Side-chain changes in an antibody Fv modelled against Staphylococcus aureus RimM

The target was the PRC barrel domain of the ribosome maturation factor RimM from Staphylococcus aureus. The site was a patch of strands and adjoining loops, largely hydrophobic but with charged residues alongside.

Target sequence: ENEFYYSDIIGCTVFDDQETPIGRVINIFETGANDVWVIKGSKEYLIPYIADVVKEVDVENKKIIITPMEGL

Starting Fv: VH: QVQLQQSGPRLVRPSQTLSLTCAISGDSVNKQVSLWSWIRQSPSRGLEWLGRTAYVFVWLNDYAVSVKSRITVNPDTSRNQFTLQLNSVTPEDTALYYCARELMRAEKGYRYIGYWGQGTLVTVSS VL: QSALTQPASVSGSPGQSITISCTGTSSDVGDLDAVSWYQQHPDKAPKVLLYEVSKRASGVSSRFSGSKSGNTASLTISGLQAEDQADYHCSSGIGFGDDVFGGGTKLTVL

Here is the predicted structure of the unmutated complex.
Amino acid sequence: ENEFYYSDIIGCTVFDDQETPIGRVINIFETGANDVWVIKGSKEYLIPYIADVVKEVDVENKKIIITPMEGL
Amino acid sequence: QVQLQQSGPRLVRPSQTLSLTCAISGDSVNKQVSLWSWIRQSPSRGLEWLGRTAYVFVWLNDYAVSVKSRITVNPDTSRNQFTLQLNSVTPEDTALYYCARELMRAEKGYRYIGYWGQGTLVTVSS
Amino acid sequence: QSALTQPASVSGSPGQSITISCTGTSSDVGDLDAVSWYQQHPDKAPKVLLYEVSKRASGVSSRFSGSKSGNTASLTISGLQAEDQADYHCSSGIGFGDDVFGGGTKLTVL
Repeated sequence: ENEFYYSDIIGCTVFDDQETPIGRVINIFETGANDVWVIKGSKEYLIPYIADVVKEVDVENKKIIITPMEGL
Repeated sequence: QVQLQQSGPRLVRPSQTLSLTCAISGDSVNKQVSLWSWIRQSPSRGLEWLGRTAYVFVWLNDYAVSVKSRITVNPDTSRNQFTLQLNSVTPEDTALYYCARELMRAEKGYRYIGYWGQGTLVTVSS
Repeated sequence: QSALTQPASVSGSPGQSITISCTGTSSDVGDLDAVSWYQQHPDKAPKVLLYEVSKRASGVSSRFSGSKSGNTASLTISGLQAEDQADYHCSSGIGFGDDVFGGGTKLTVL
């Protein structure tokens, strides 16, 4: 499975699947189920860390790819 | 403007399930980044947060440790409402119950309760 | 987990200023700016006054102000009026965790 330290994720640039930049991860919240990432771009977004949403995490290149979702 | 209207029975017998409904107007229960909570108030314990269902592309539930084994909070998008179920009640569950919408500031996650329902006094007795 | 401590009651006369304290831990109060305050009149639901320690909710009079020092947040009501007679609750919450409440303070206007 893809387990990462918060420090590996905070600061990564987030893109949609068309390589459009969304923003940068600035914070992570724990929940009773999935962690929630805070992304700061043109506005602030919250996304759940689940496979249906987060498609790729490249810690070495500080790059994350997410699925486009209604409300982004 | 968001308004919360509560409904449900006011008398529940011990060992049964307390069920309350909170109808939402002025916004959708599944609005992106929406947090919906139940809070109760009694003279002996004051205000006590019970649990939350939150919509962040998926539904996320969080429950207070004191009731975690007995509580369920569920959204109902077709009726634009959310519900409380508290199983196996005792007289200690007698309280004034509020539904609430919490607001969260995204970067640091500081939360406050922006909207409260009118309150429902639930008595648990035989 | 940790309860916030408020005085059980405070009183003041019209025109005076009063302060209600809310003391917690570094994790509830000291290290965060997450304290909010609620006013509750008899037989009514609570209503938010302040959030993030000192920010006023929409429509709330500038007579209500908030501050924090160490692990204690404070609500100050200046120019006390009869309609300020109510219960006041502090709370703290972050992310998707619990809401933690103080025990409440009954304000009497004499």

All structures and outcomes described here were computed, and none was measured. Numbering is sequential along each chain, not by an antibody scheme. Binder residues are marked VH or VL, and unmarked residues belong to the target.

In the starting model, the VH loops gathered around Leu46, with CDR-H2 extending to Pro48, Met69 and Leu72, and CDR-H3 to Ile26, Asn27 and Glu44. VL Phe96 lay against Phe29, Thr31, Val36 and Leu46. Each variant was made from, and compared with, the best design so far, called the parent.

The first variant combined VH V33G and L35I in CDR-H1. VH Val33 had rested on Leu46, whereas VH Leu35 had no persistent target contact. Predicted binding was essentially unchanged, and the parent was kept. The glycine only grazed Leu46, but VH Met104 now met that residue, which may have compensated for the missing side chain.

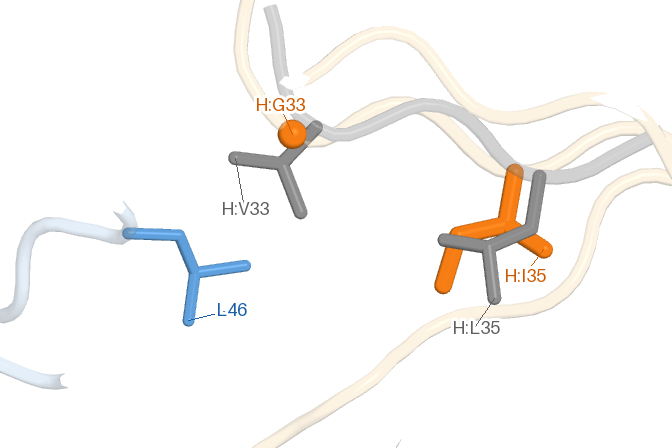
VH V33G and L35I with target Leu46, showing old side chains in gray, new ones in orange and target residues in blue. The close-ups each come from a single predicted structure, whose polar contacts are dashed; the text goes by what most predictions agree on, which may be fewer bonds.

VH V33W was next paired with VH K108W in CDR-H3, replacing the valine on Leu46 and a lysine that brushed Asn27 and Phe29. The pair was computed to be highly unfavorable. The Fv could not be placed reliably, so crowding by one or both tryptophans is only a possible explanation.

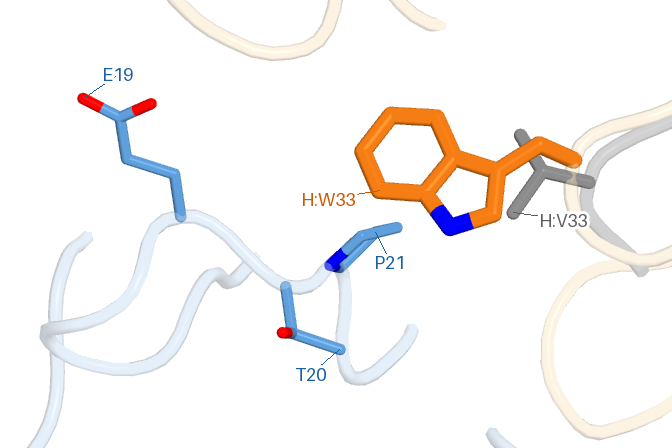
VH V33W near target Glu19, Thr20 and Pro21, with the parent laid onto the new pose.

VH Q32H and A106M altered a CDR-H1 glutamine that scarcely reached Leu46 and a CDR-H3 alanine that touched Glu44. This variant was predicted to bind more tightly and became the parent. The histidine packed against Tyr45 and Leu46 and hydrogen-bonded to the Leu46 backbone, while the methionine stretched along Glu44, Tyr45 and Leu46. Fuller coverage of this strand probably helped, although the credit could not be divided between the changes.

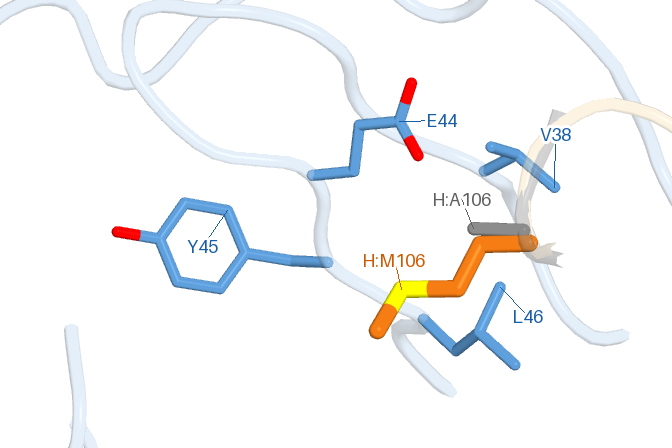
VH A106M with target Val38, Glu44, Tyr45 and Leu46.

VH H32M and V58A replaced that histidine on Tyr45 and Leu46, together with a CDR-H2 valine on Pro48. The modelled interaction became much weaker, and no dependable pose emerged. Methionine cannot reproduce the histidine's hydrogen bond and alanine offers less surface to a proline ring, so either change might have been responsible.

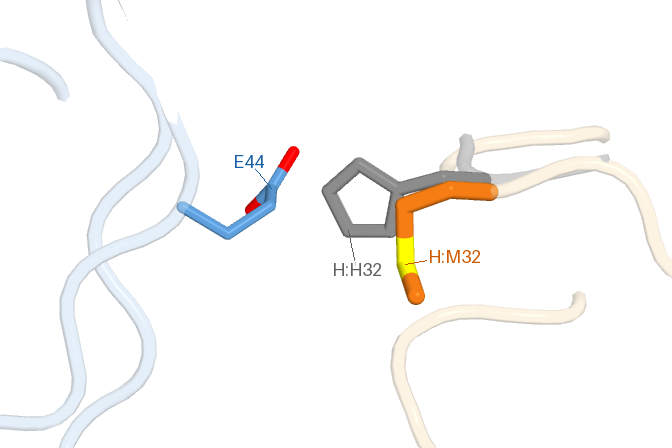
VH H32M near target Glu44, with the parent superposed on the new pose.

Another variant carried VH V33M and F57L. The valine had contacted Leu46, and the CDR-H2 phenylalanine had sat among Ile47, Pro48, Met69 and Leu72. It underperformed in silico. The methionine still met Leu46, but the leucine did not reach Ile47. VH His32 and VH Met106 also lost Tyr45, and VL Phe96 lost Leu46, suggesting that the cost lay partly in disturbed packing nearby.

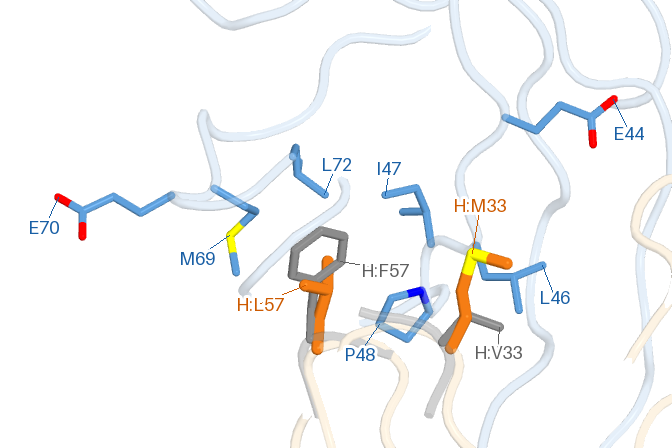
VH F57L and V33M with target Leu46, Ile47, Pro48, Met69 and Leu72.

VH L60M and M106K changed a CDR-H2 leucine beside Thr31 and the methionine spanning Glu44 to Leu46. Binding was predicted to be far weaker. VH Met60 touched Thr31 and Val36, but the lysine kept only Leu46, and VH His32 lost its packing and hydrogen bond. The lysine formed no salt bridge with Glu44, so its charge may have been a burden on this partly nonpolar surface.

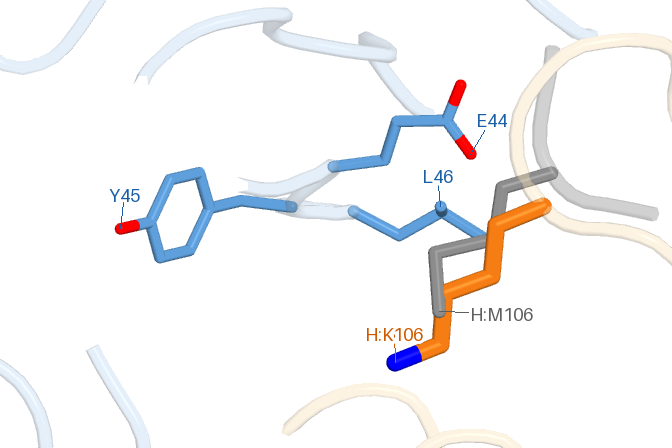
VH M106K with target Glu44, Tyr45 and Leu46.

VH F57W and M106R enlarged the ring lying against Ile47, Pro48, Met69 and Leu72, and again replaced the methionine on Glu44 to Leu46. The combination was computed to be unfavorable. The tryptophan gave up Ile47 for Glu70 and Gly71, and the arginine hydrogen-bonded to the Glu44 backbone but missed Tyr45. VH His32 no longer packed against Tyr45 or Leu46, and these losses apparently outweighed the additions.

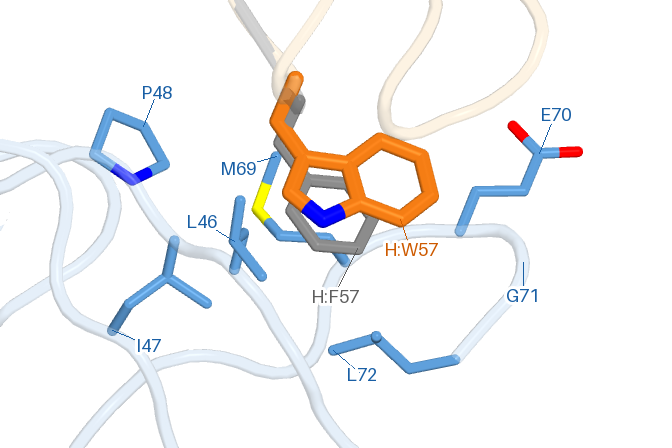
VH F57W with target Ile47, Pro48, Met69, Glu70, Gly71 and Leu72.

VH V33A and V58I shortened the valine on Leu46 and lengthened the valine on Pro48. The modelled interaction grew stronger, and both changes were carried forward. Each new side chain kept its predecessor's partner, although VL Phe96 withdrew from Leu46. The isoleucine may have covered the proline better, or the alanine may have eased crowding, but the contacts did not settle this.

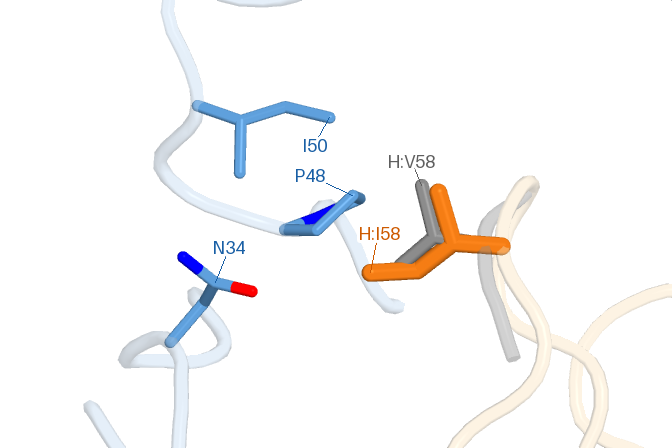
VH V58I with target Asn34, Pro48 and Ile50.

VH G114A in CDR-H3 and VL I94V in CDR-L3 affected residues with no lasting target contact. The result was computed to be neutral, and neither change was retained. The new residues also stayed off the target. Elsewhere, VH Tyr55 gained a hydrogen bond to Glu70 and VH Phe57 lost Pro48.

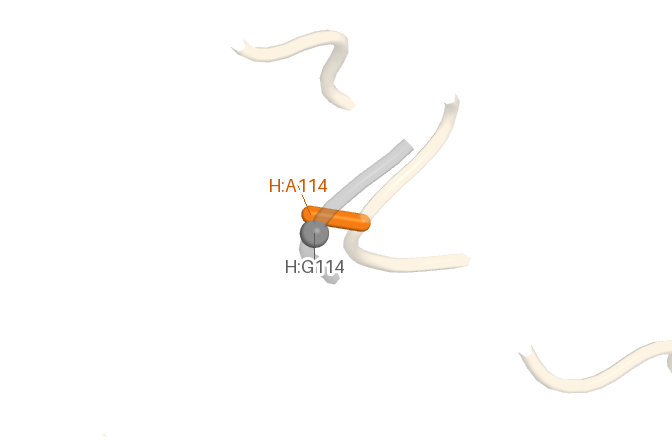
VH G114A, with no target residue close enough to draw.

VH G114A was then combined with VL D98P, at another CDR-L3 position that did not consistently touch the target. This variant performed like the parent in silico and was set aside. Neither replacement engaged the target, which probably explains the tolerance.

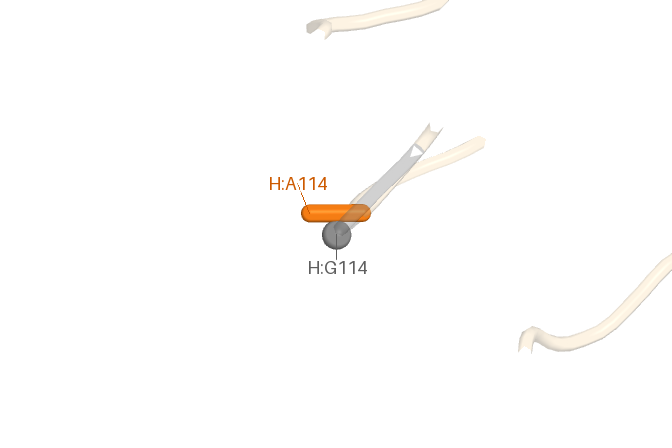
VH G114A in this variant, with no target residue within drawing range.

Within CDR-H3, VH M106I and Y110P replaced the methionine on Glu44, Tyr45 and Leu46 and a tyrosine lacking a regular target partner. The variant was predicted to bind more weakly. The isoleucine met Val38, Glu44 and Leu46 but not Tyr45, while VH Met104 gained Phe29 and Leu46. The shorter, branched side chain may have suited the strand less well, or the proline may have strained the loop.

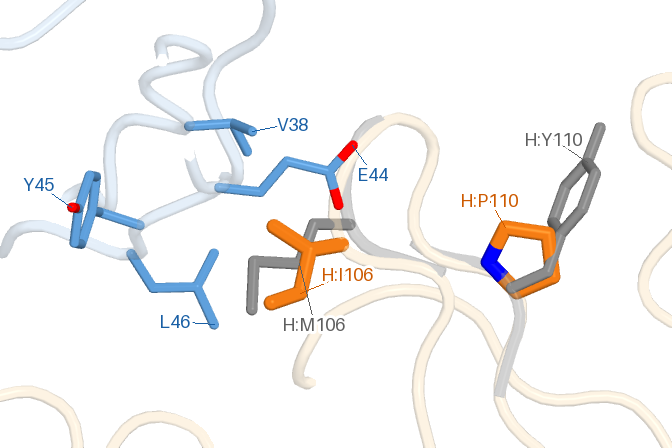
VH M106I and Y110P with target Val38, Glu44, Tyr45 and Leu46.

VH F57V and M106Y removed the ring contacting Ile47, Pro48, Met69 and Leu72, and introduced one where methionine had covered Glu44 to Leu46. Modelled binding stayed about level, so the parent remained. The valine held only Pro48 and Met69, but the tyrosine preserved the methionine's partners, including Tyr45. VH Val56 took up Ile47 and VH His32 shifted from Leu46 to Leu72, perhaps standing in for the phenylalanine.

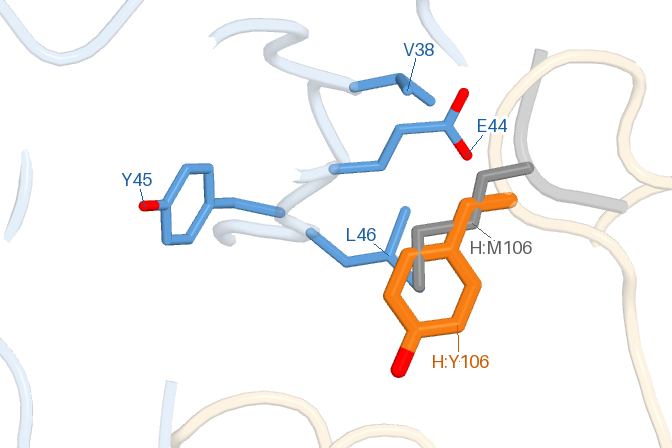
VH M106Y with target Val38, Glu44, Tyr45 and Leu46.

VH L35I and VL I94V were tried together, both at positions without stable target contact. The variant slightly outperformed the parent in silico and replaced it. Neither new residue engaged the target, and VH Phe57 lost Pro48, so the contacts did not explain this small gain.

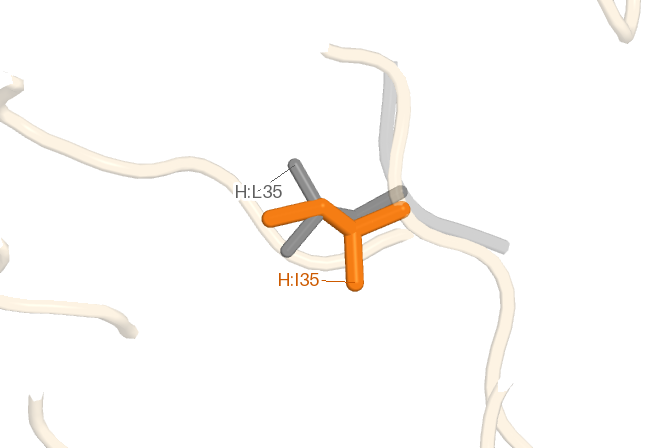
VH L35I, with no target residue near enough to show.

VH H32N and M106I replaced the histidine bonded to the Leu46 backbone and the methionine along Glu44 to Leu46. The modelled interaction weakened. The asparagine found no steady partner, the isoleucine again missed Tyr45, and VH Ala33 lost Leu46. Poorer coverage of the strand was the likely cause.

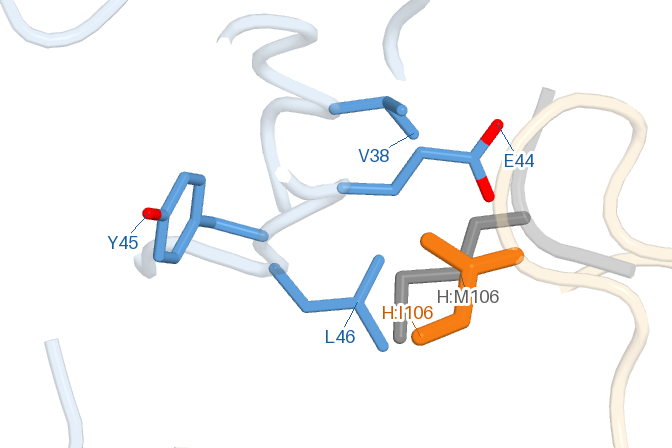
VH M106I with target Val38, Glu44, Tyr45 and Leu46.

VH I58V and M106P trimmed the isoleucine on Pro48 and exchanged the methionine on Glu44 to Leu46 for proline. Together they were computed to be unfavorable. The valine kept Pro48, but the new proline reached only Glu44, and neighboring VH Glu107 lost a salt bridge it had made with Lys40 in the parent. Proline was probably too compact and rigid to follow the strand.

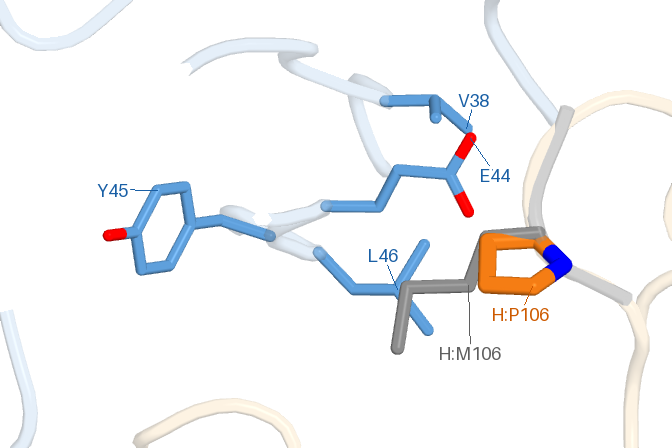
VH M106P with target Val38, Glu44, Tyr45 and Leu46.

VH V56I in CDR-H2 was paired with VH E107Y in CDR-H3. The valine had touched Leu46. The glutamate had rested on Ile26, hydrogen-bonded through its backbone to Asn27 and paired with Lys40, while lying near the like-charged Glu44. This variant was predicted to bind much more weakly. The isoleucine added Val36 and Pro48, and the tyrosine kept Ile26 and Asn27, but the salt bridge was gone. That charge pair may have mattered more than any repulsion from Glu44, though crowding by the isoleucine could not be excluded.

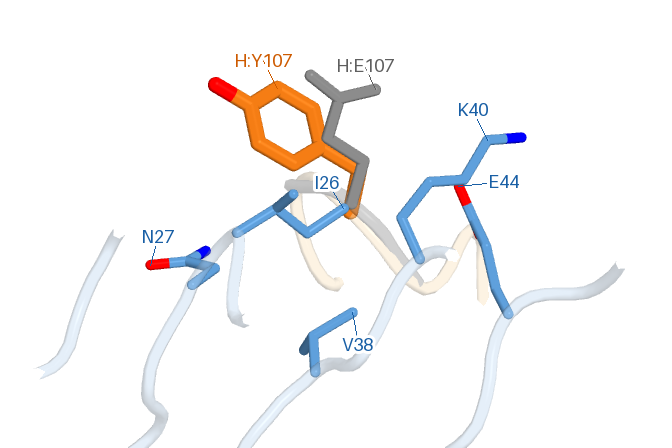
VH E107Y with target Ile26, Asn27, Val38, Lys40 and Glu44.

VH I58V and VL G95N changed the isoleucine on Pro48 and a CDR-L3 glycine in marginal contact with Phe29. The pair underperformed in silico. The valine still met Pro48, and both the asparagine and VH Met104 now leaned on Phe29, so the contacts offered no clear cause. The result was consistent with a preference for isoleucine at VH position 58, or with a need for glycine's flexibility in the VL loop.

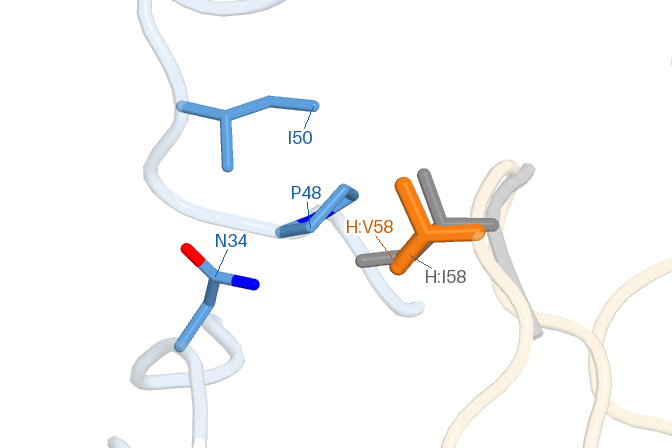
VH I58V with target Asn34, Pro48 and Ile50.

The best design overall carried VH Q32H, V33A, L35I, V58I and A106M, with VL I94V. It was predicted to bind far more tightly than the starting Fv, and its interface was modelled with moderate confidence.

Final Fv: VH: QVQLQQSGPRLVRPSQTLSLTCAISGDSVNKHASIWSWIRQSPSRGLEWLGRTAYVFIWLNDYAVSVKSRITVNPDTSRNQFTLQLNSVTPEDTALYYCARELMRMEKGYRYIGYWGQGTLVTVSS VL: QSALTQPASVSGSPGQSITISCTGTSSDVGDLDAVSWYQQHPDKAPKVLLYEVSKRASGVSSRFSGSKSGNTASLTISGLQAEDQADYHCSSGVGFGDDVFGGGTKLTVL

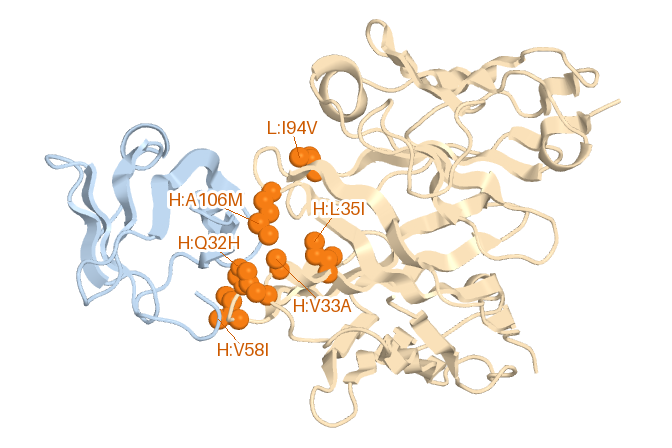
The whole final complex, with the target in pale blue, the binder in pale orange and side chains that differ from the start as orange spheres.

The predictions favored a binder that covered the target strand from Glu44 to Pro48, although changes always came in pairs and single-position preferences remain inferences. They favored histidine at VH 32, bonded to the Leu46 backbone, and a long, uncharged side chain at VH 106 that reached Tyr45, namely methionine or possibly tyrosine. Around these they favored a small residue at VH 33 and valine at VH 56 against Leu46, isoleucine at VH 58 on Pro48, and glutamate at VH 107 facing Lys40. VH Phe57 covered Ile47, Met69 and Leu72, though valine was tolerated there alongside VH Tyr106. VL Phe96, which was never varied, covered Phe29, Thr31 and Val36. The predictions argued against bulk at VH 33, replacing VH His32 or VH Glu107, shortening VH Ile58, and placing a positive, beta-branched or proline residue at VH 106.